# Mutational series of an antibody Fv modelled against the bacterial toxin RelE

Target, the addiction module toxin RelE: MTYRILYTEEAARRIGKLDKAVKERVGKAIKKLSEQPELGKRLTGLLSDRWSYRVGDWRILYKVKKNEVLILILTVGHRREVYDL

Starting Fv: VH: QVQLQQSGPRLVRPSQTLSLTCAISGDSITTEENLWSWIRQSPSRGLEWLGRTAWDDEWMNKYAVSVESRITVNPDTSRNQFTLQLNSVTPEDTALYYCARARAGSPDLIIFEYWGQGTLVTVSS VL: QSALTQPASVSGSPGQSITISCTGTSSDVGRYKYVHWYQQHPDKAPKVLLYEVSKRPSGVSSRFSGSKSGNTASLTISGLQAEDQADYHCQSALSGRRIVFGGGTKLTVL

Backbone model:
Amino acid sequence: MTYRILYTEEAARRIGKLDKAVKERVGKAIKKLSEQPELGKRLTGLLSDRWSYRVGDWRILYKVKKNEVLILILTVGHRREVYDL
Amino acid sequence: QVQLQQSGPRLVRPSQTLSLTCAISGDSITTEENLWSWIRQSPSRGLEWLGRTAWDDEWMNKYAVSVESRITVNPDTSRNQFTLQLNSVTPEDTALYYCARARAGSPDLIIFEYWGQGTLVTVSS
Amino acid sequence: QSALTQPASVSGSPGQSITISCTGTSSDVGRYKYVHWYQQHPDKAPKVLLYEVSKRPSGVSSRFSGSKSGNTASLTISGLQAEDQADYHCQSALSGRRIVFGGGTKLTVL
């Protein structure tokens, strides 16, 4: 089953600013997630509706809405920016 | 299940260094996305975030402006624990000290879900 | 860096509703989308009560609700009960990738 992909305004903006090579890798990763949402790492605790998927030094943060068959991409960025380090 | 166990002295003299240890079970100190934090509580100032360390191929620290000249948070990967060092203490540093874990994320989604048991530290002559 | 402003104490009788305010500035509550609340009983560590302004963790009664507008967040407790007697703390992000708590509110149930 293939999930529909939606992007927040923040995620769309960040993806648009990526280098061509990184954008292509992120795009391939998002396609994989649309087919297999559980390939990422689920966050524990109160934010357990959120997932993180690794693409080299880059991270895709997303939610999986199973009832709507939908993935919402929350942000994409370098791991240190995404984790507020 | 994540648990945080604190240890350290309860009495410190003015001008000395306050040192406390937080031992972690049920998680690894090097797990990315975790902010290993110190928070203190006093009647006059309530809860006060002091700082944290996080692992991202190197130890990344952030401290509250009010203490940044005196504080160090030190990880110890071999013992799966982290310490607080607060230099040059005064009686104003008397407080109940907590270690806590938060998950990394956008700044307004940092939530302290796991807390140590607390250590009351008195700074007095 | 100043604590977020909360009333030092609030009291109410069983069955009443009370509201605890948390007021910050454009560097914290007014800048960021979310505020979180912690409940702390005597001799215990704080526990997450509300997160993302108004979301309740599993096990937290629907009597607890939250809101936020401008520089102020509010915690409302309806149907006040004896076990609600505790300290309540708000938390915001602070510019510079830092954290600020409120000064805390002691709730007394009469």

In the starting complex, heavy-chain CDR-H1 and CDR-H2 presented acidic residues to target Lys41, Arg59, Arg79 and Arg80. CDR-H3 and the light-chain framework covered the target loop residues Leu46 and Leu47, and further contacts reached the RelE C-terminus, from Tyr83 to Leu85. Numbering is sequential along each chain and follows no antibody convention.

All structures were computer models, and effects on binding were predicted from their interfaces rather than measured. Each variant was made from, and compared with, the best design so far, termed the incumbent.

(1) Light-chain Gly96Ser left predicted binding essentially unchanged. The glycine, in CDR-L3, had no consistent contact with RelE, and the serine only grazed target Val82, Tyr83 and Asp84. A small hydroxyl side chain without a hydrogen-bond partner on the target apparently offered little. The starting Fv remained the incumbent.

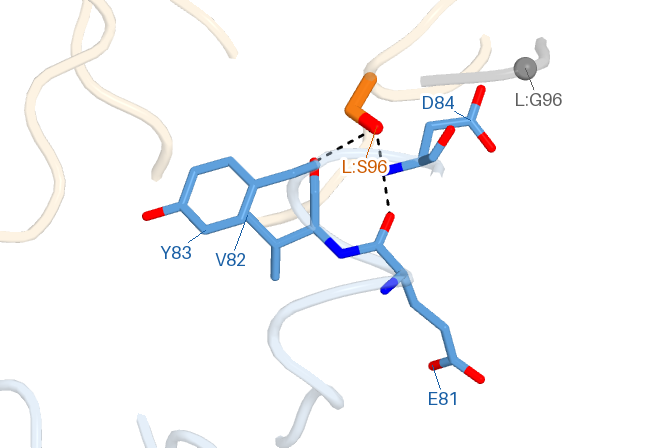
Light-chain Gly96Ser, with the old residue in gray overlaid on the new pose, the new side chain in orange, and target Glu81, Val82, Tyr83 and Asp84 in blue. Each close-up shows one of several predicted models, with close polar atoms joined by dashes; only those that persist from model to model count as bonds in the text.

(2) Heavy-chain Glu33His improved predicted binding. In CDR-H1, the glutamate had formed a salt bridge with target Lys41 and rested against Tyr83. Histidine gave up the bridge but kept the tyrosine contact, settled against target Leu43 and hydrogen-bonded to Ser52. Its ring, which combines a flat surface with polar nitrogens, probably suited this partly hydrophobic patch. Nearby salt bridges also rearranged, with heavy-chain Asp56 and Asp57 both engaging target Arg54. This variant became the incumbent.

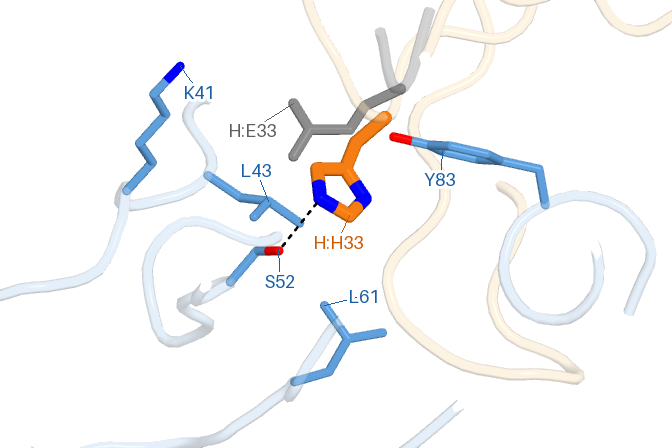
Heavy-chain Glu33His with target Lys41, Leu43, Ser52, Leu61 and Tyr83.

(3) The combination of heavy-chain Arg103Val, heavy-chain Ala104Ser and light-chain Gly96Ser improved predicted binding. In CDR-H3, Arg103 had hydrogen-bonded to target Thr44 and leaned on Leu47. Valine retained only the leucine contact, while heavy-chain Asn34 took up a hydrogen bond to Thr44 and heavy-chain His33 reached target Leu61. Heavy-chain position 104 stayed in marginal contact with target Leu43 and Leu47, and light-chain position 96 stayed disengaged. A compact nonpolar residue may have fitted better beside Leu47, although the valine's contribution was not isolated. All three mutations were carried forward.

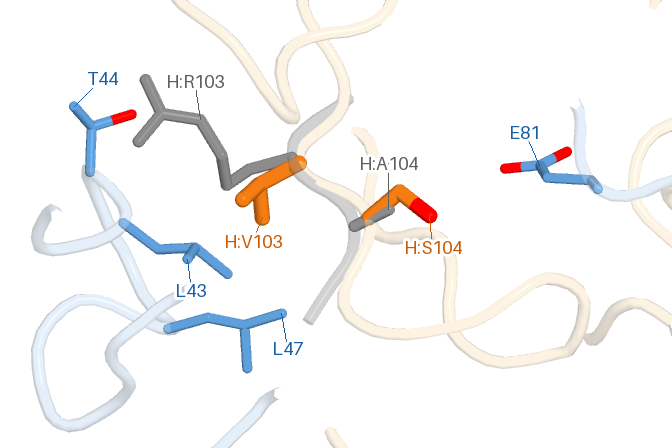
Heavy-chain Arg103Val and Ala104Ser with target Leu43, Thr44, Leu47 and Glu81.

(4) With the heavy-chain reversion His33Glu, predicted binding was reduced. Histidine had contacted target Leu43, Ser52 and Leu61, whereas glutamate kept only Leu43 and lost the hydrogen bond to Ser52. A new salt bridge from heavy-chain Glu32 to target Lys41 evidently did not compensate, and His33 was retained.

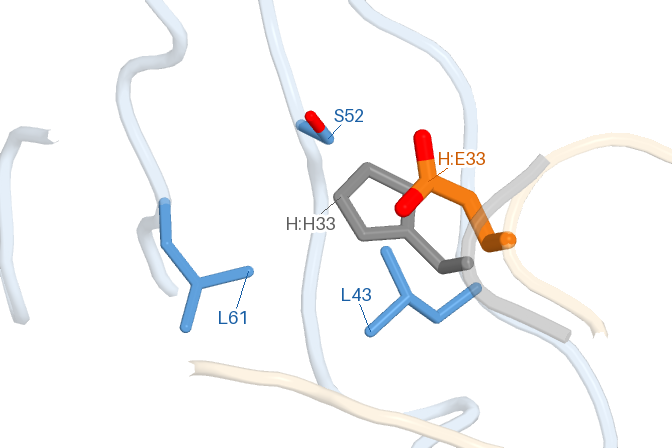
Heavy-chain His33Glu with target Leu43, Ser52 and Leu61.

(5) Heavy-chain Asp56Ser made no appreciable difference to predicted binding. The CDR-H2 aspartate had formed salt bridges with target Arg54 and Arg59. Serine instead hydrogen-bonded to Arg59 and preserved the backbone hydrogen bond to target Arg79. Neighbouring acids may have covered the missing charge, since heavy-chain Glu32 and Asp57 gained bridges to Arg59 and Arg79, respectively. The mutation was not adopted.

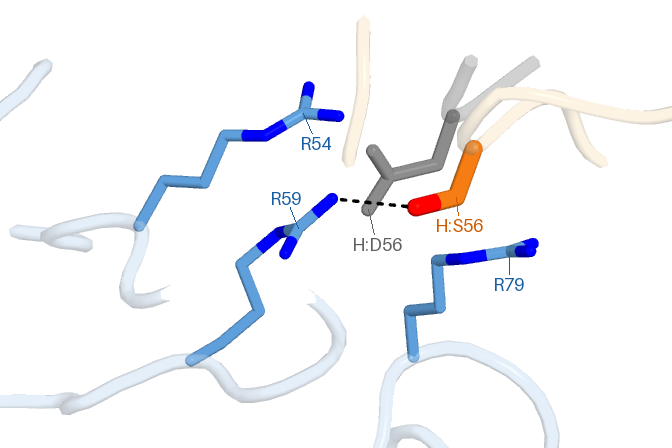
Heavy-chain Asp56Ser with target Arg54, Arg59 and Arg79.

(6) Light-chain Tyr51Leu reduced predicted binding. This framework tyrosine had lain against target Leu46, but leucine only brushed Leu46 and Leu47. Hydrophobicity alone thus seemed insufficient, and the reach and broad face of the aromatic ring probably mattered. The incumbent stood.

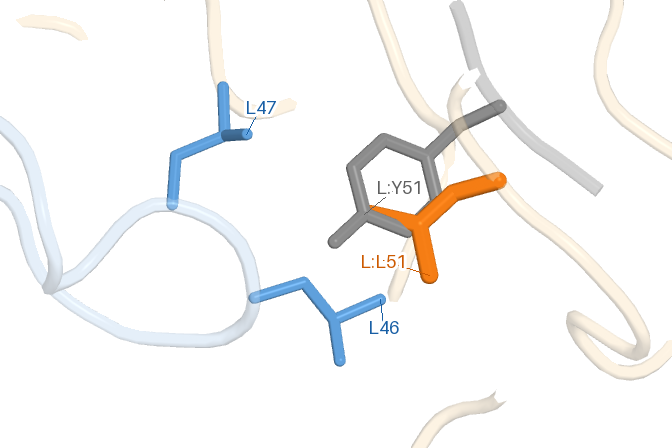
Light-chain Tyr51Leu with target Leu46 and Leu47.

(7) For heavy-chain Arg52Lys and Leu109Pro together with light-chain Tyr51Arg, predicted binding was reduced. Lys52 in CDR-H2 gained a hydrogen bond to the backbone of target Tyr83, where arginine had made no lasting contact. Pro109 in CDR-H3 lost the leucine's contact with target Leu47 and merely skimmed Leu85. Light-chain Arg51 still lay against target Leu46 and also bonded to its backbone, while heavy-chain Asn34 released target Thr44. Poorer hydrophobic coverage may have outweighed the new hydrogen bonds, but no single mutation could be blamed. None was kept.

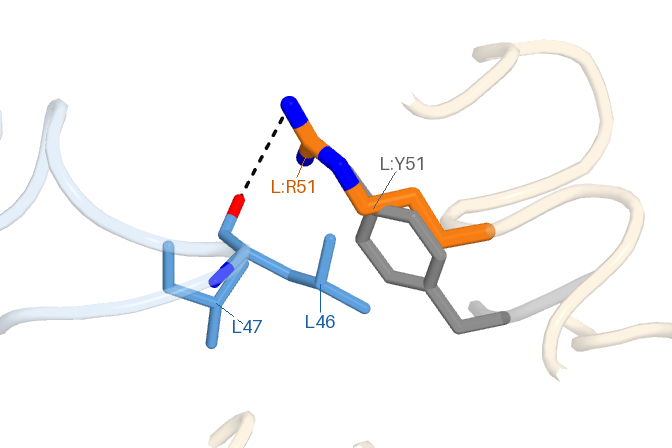
Light-chain Tyr51Arg with target Leu46 and Leu47.

(8) After heavy-chain Pro107Lys, predicted binding was about the same. This CDR-H3 position exchanged a contact with target Glu81 for one with Leu85 and brought a positive charge near target Arg14. Heavy-chain Arg101 also gained a hydrogen bond to target Thr44. Gains and repulsion may have cancelled, and the proline stayed.

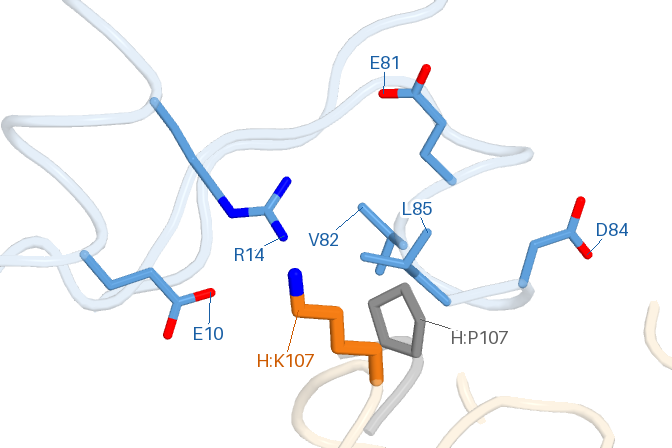
Heavy-chain Pro107Lys with target Glu10, Arg14, Glu81 and Leu85.

(9) Heavy-chain Glu113Phe greatly reduced predicted binding. Both residues lay against target Gly45 and Leu46, but only the CDR-H3 glutamate hydrogen-bonded to the Leu46 backbone. Heavy-chain His33 also lost contact with target Leu61. The result suggested that this hydrophobic loop also needed a polar partner for its main chain, a role that a phenyl ring cannot fill. Glu113 was retained.

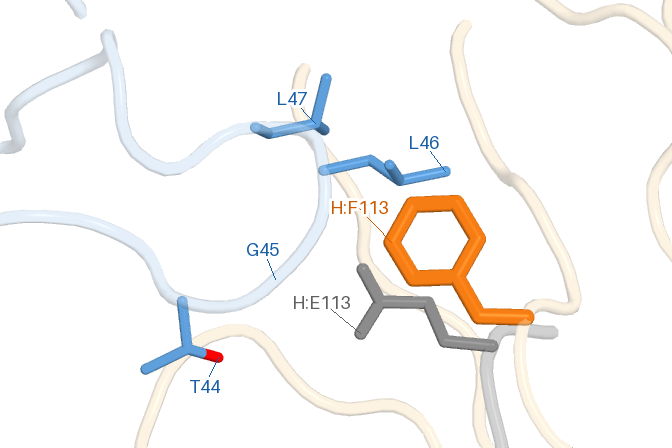
Heavy-chain Glu113Phe with target Thr44, Gly45, Leu46 and Leu47.

(10) Heavy-chain Val103Tyr caused a large reduction in predicted binding. Tyrosine kept the valine's contact with target Leu47 and added Leu43. Elsewhere, hydrogen bonds formed to target Tyr83 and Leu85, while that from heavy-chain Asn34 to target Thr44 disappeared. These contacts did not explain so large a loss, although the bulky ring may have crowded the site. The variant was set aside.

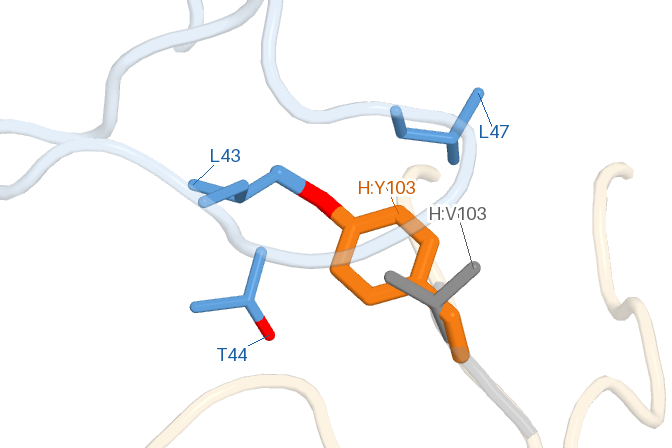
Heavy-chain Val103Tyr with target Leu43, Thr44 and Leu47.

(11) Heavy-chain Asn34Leu and Ile111Phe, combined with light-chain Tyr51Val, reduced predicted binding. Leu34 in CDR-H1 lost the hydrogen bond to target Thr44 and found no replacement. Phe111 in CDR-H3 extended the isoleucine's contact with target Leu47 to Leu46, which the short light-chain Val51 now scarcely reached. The loss of the tyrosine echoed variant 6, but the individual effects could not be separated. The incumbent was kept.

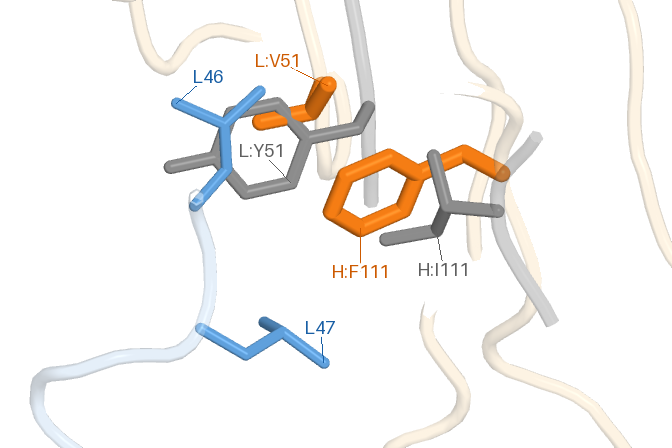
Heavy-chain Ile111Phe and light-chain Tyr51Val with target Leu46 and Leu47.

(12) When heavy-chain Glu32Asp, Asp57Glu and Val103Pro were introduced together, predicted binding was sharply reduced. The salt bridge at position 32 moved from target Arg54 to Lys41. Heavy-chain Glu57 kept the bridges to target Arg54 and Arg59 but approached the like charge of target Asp57. Pro103 still touched target Leu47, although proline constrains the backbone and may have strained CDR-H3. The contacts identified no clear cause, and none of the mutations was carried forward.

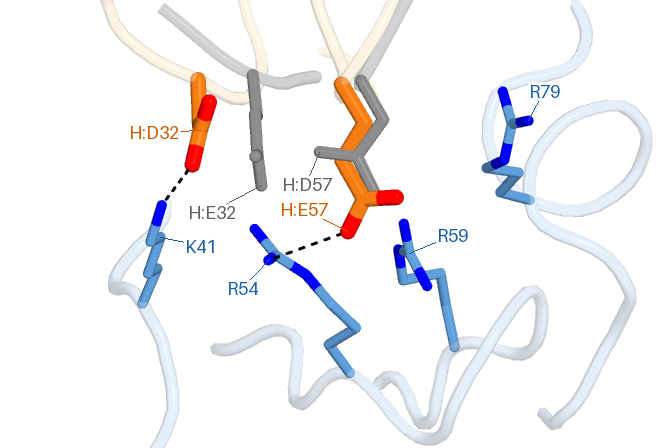
Heavy-chain Asp57Glu and Glu32Asp with target Lys41, Arg54, Arg59 and Arg79.

(13) With light-chain Ser96Pro, predicted binding was improved. Serine had made no persistent contact, whereas the proline ring rested against the terminal Leu85 of RelE. Heavy-chain Arg52 gained a salt bridge with target Asp84, and heavy-chain Lys62 bonded to that residue's backbone, although heavy-chain Asn34 lost its bond to target Thr44. A nonpolar ring in a stiffer CDR-L3 plausibly helped to seat the C-terminal tail. This variant replaced the incumbent.

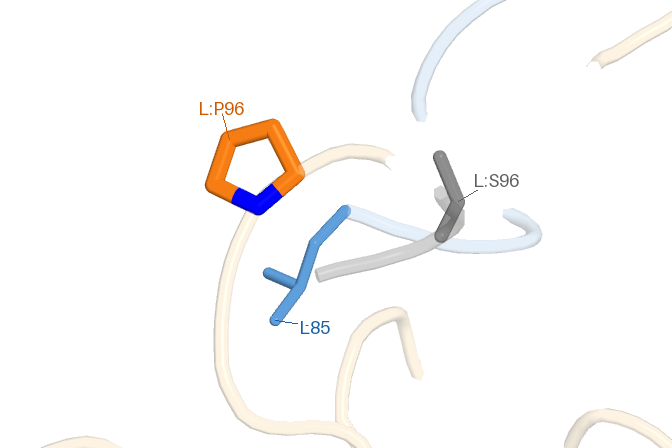
Light-chain Ser96Pro beside target Leu85, with the previous Fv overlaid on the new pose.

(14) A variant carrying heavy-chain His33Glu, Met60Phe and Val103Gln showed greatly reduced predicted binding. Glu33 kept the hydrogen bond to target Ser52 but lost the histidine's contacts with Leu43, Leu61 and Tyr83. Gln103 traded target Leu47 for hydrogen bonds to Thr44, while Phe60 in CDR-H2 met target Arg79, Arg80 and Tyr83 as methionine had. Lost nonpolar contact at positions 33 and 103 was a likely, though not isolated, cause. The incumbent held.

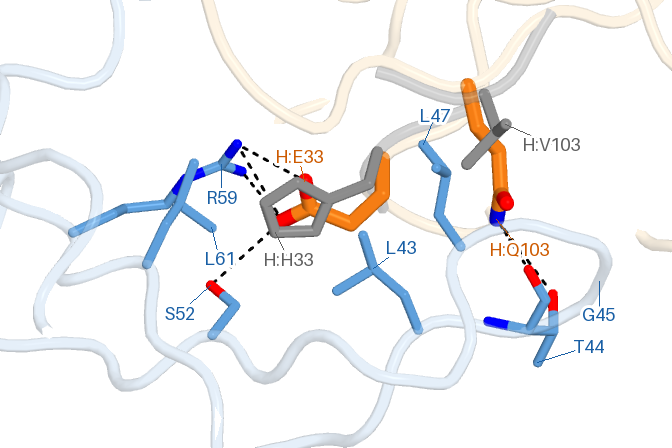
Heavy-chain His33Glu and Val103Gln with target Leu43, Thr44, Leu47, Ser52 and Leu61.

(15) Heavy-chain His33Lys reduced predicted binding by a wide margin. Lysine touched only target Leu43, forfeiting Leu61, Tyr83 and the hydrogen bond to Ser52, and heavy-chain Arg52 lost its bridge to target Asp84. Because both glutamate and lysine fared worse than histidine, ring shape and hydrogen bonding probably counted for more here than either charge. The mutation was discarded.

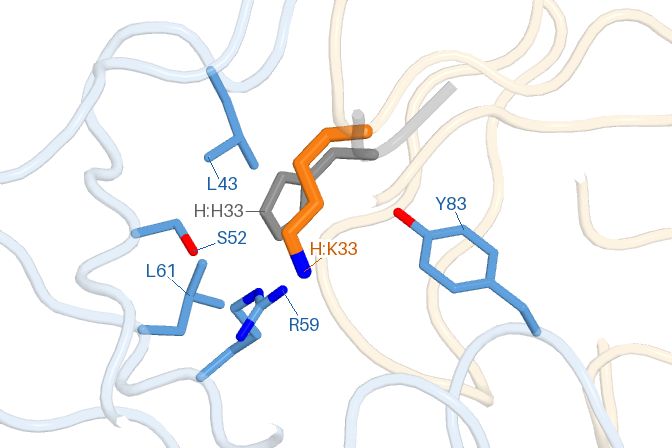
Heavy-chain His33Lys with target Leu43, Ser52, Arg59, Leu61 and Tyr83.

The best design overall was variant 13, which differed from the start by heavy-chain Glu33His, Arg103Val and Ala104Ser and light-chain Gly96Pro. Its predicted binding was greatly improved over that of the starting Fv, and its interface was modelled with confidence.

Final Fv: VH: QVQLQQSGPRLVRPSQTLSLTCAISGDSITTEHNLWSWIRQSPSRGLEWLGRTAWDDEWMNKYAVSVESRITVNPDTSRNQFTLQLNSVTPEDTALYYCARAVSGSPDLIIFEYWGQGTLVTVSS VL: QSALTQPASVSGSPGQSITISCTGTSSDVGRYKYVHWYQQHPDKAPKVLLYEVSKRPSGVSSRFSGSKSGNTASLTISGLQAEDQADYHCQSALSPRRIVFGGGTKLTVL

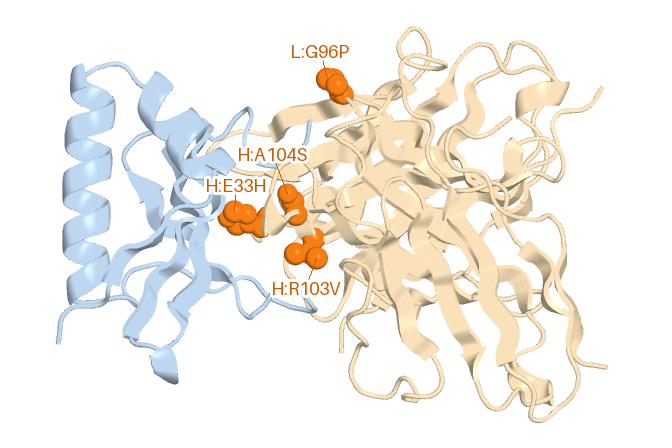
The whole final complex, with RelE in pale blue, the Fv in pale orange and the side chains that differ from the start as orange spheres.

Taken together, the predictions favored closely fitted nonpolar contacts supported by specific hydrogen bonds. Histidine was preferred at heavy-chain position 33, where it bonded to target Ser52 amid Leu43, Leu61 and Tyr83. Target Leu47 was best served by a compact valine at heavy-chain position 103, alongside heavy-chain Leu109 and Ile111. Target Leu46 called for the aromatic ring of light-chain Tyr51 and a backbone hydrogen bond from heavy-chain Glu113. At the RelE tail, the models favored light-chain Pro96 against Leu85, accompanied by the basic heavy-chain Arg52 and Lys62 at target Asp84. Acidic heavy-chain residues 32 and 56 to 58 complemented target Arg54, Arg59, Arg79 and Arg80, although serine was tolerated at position 56.

The predictions disfavored glutamate or lysine at heavy-chain position 33, a bulky aromatic at heavy-chain position 103 or 113, and a smaller aliphatic residue in place of light-chain Tyr51. Proline and glutamine at heavy-chain position 103 also appeared in variants with much weaker predicted binding, but were tested only alongside other mutations.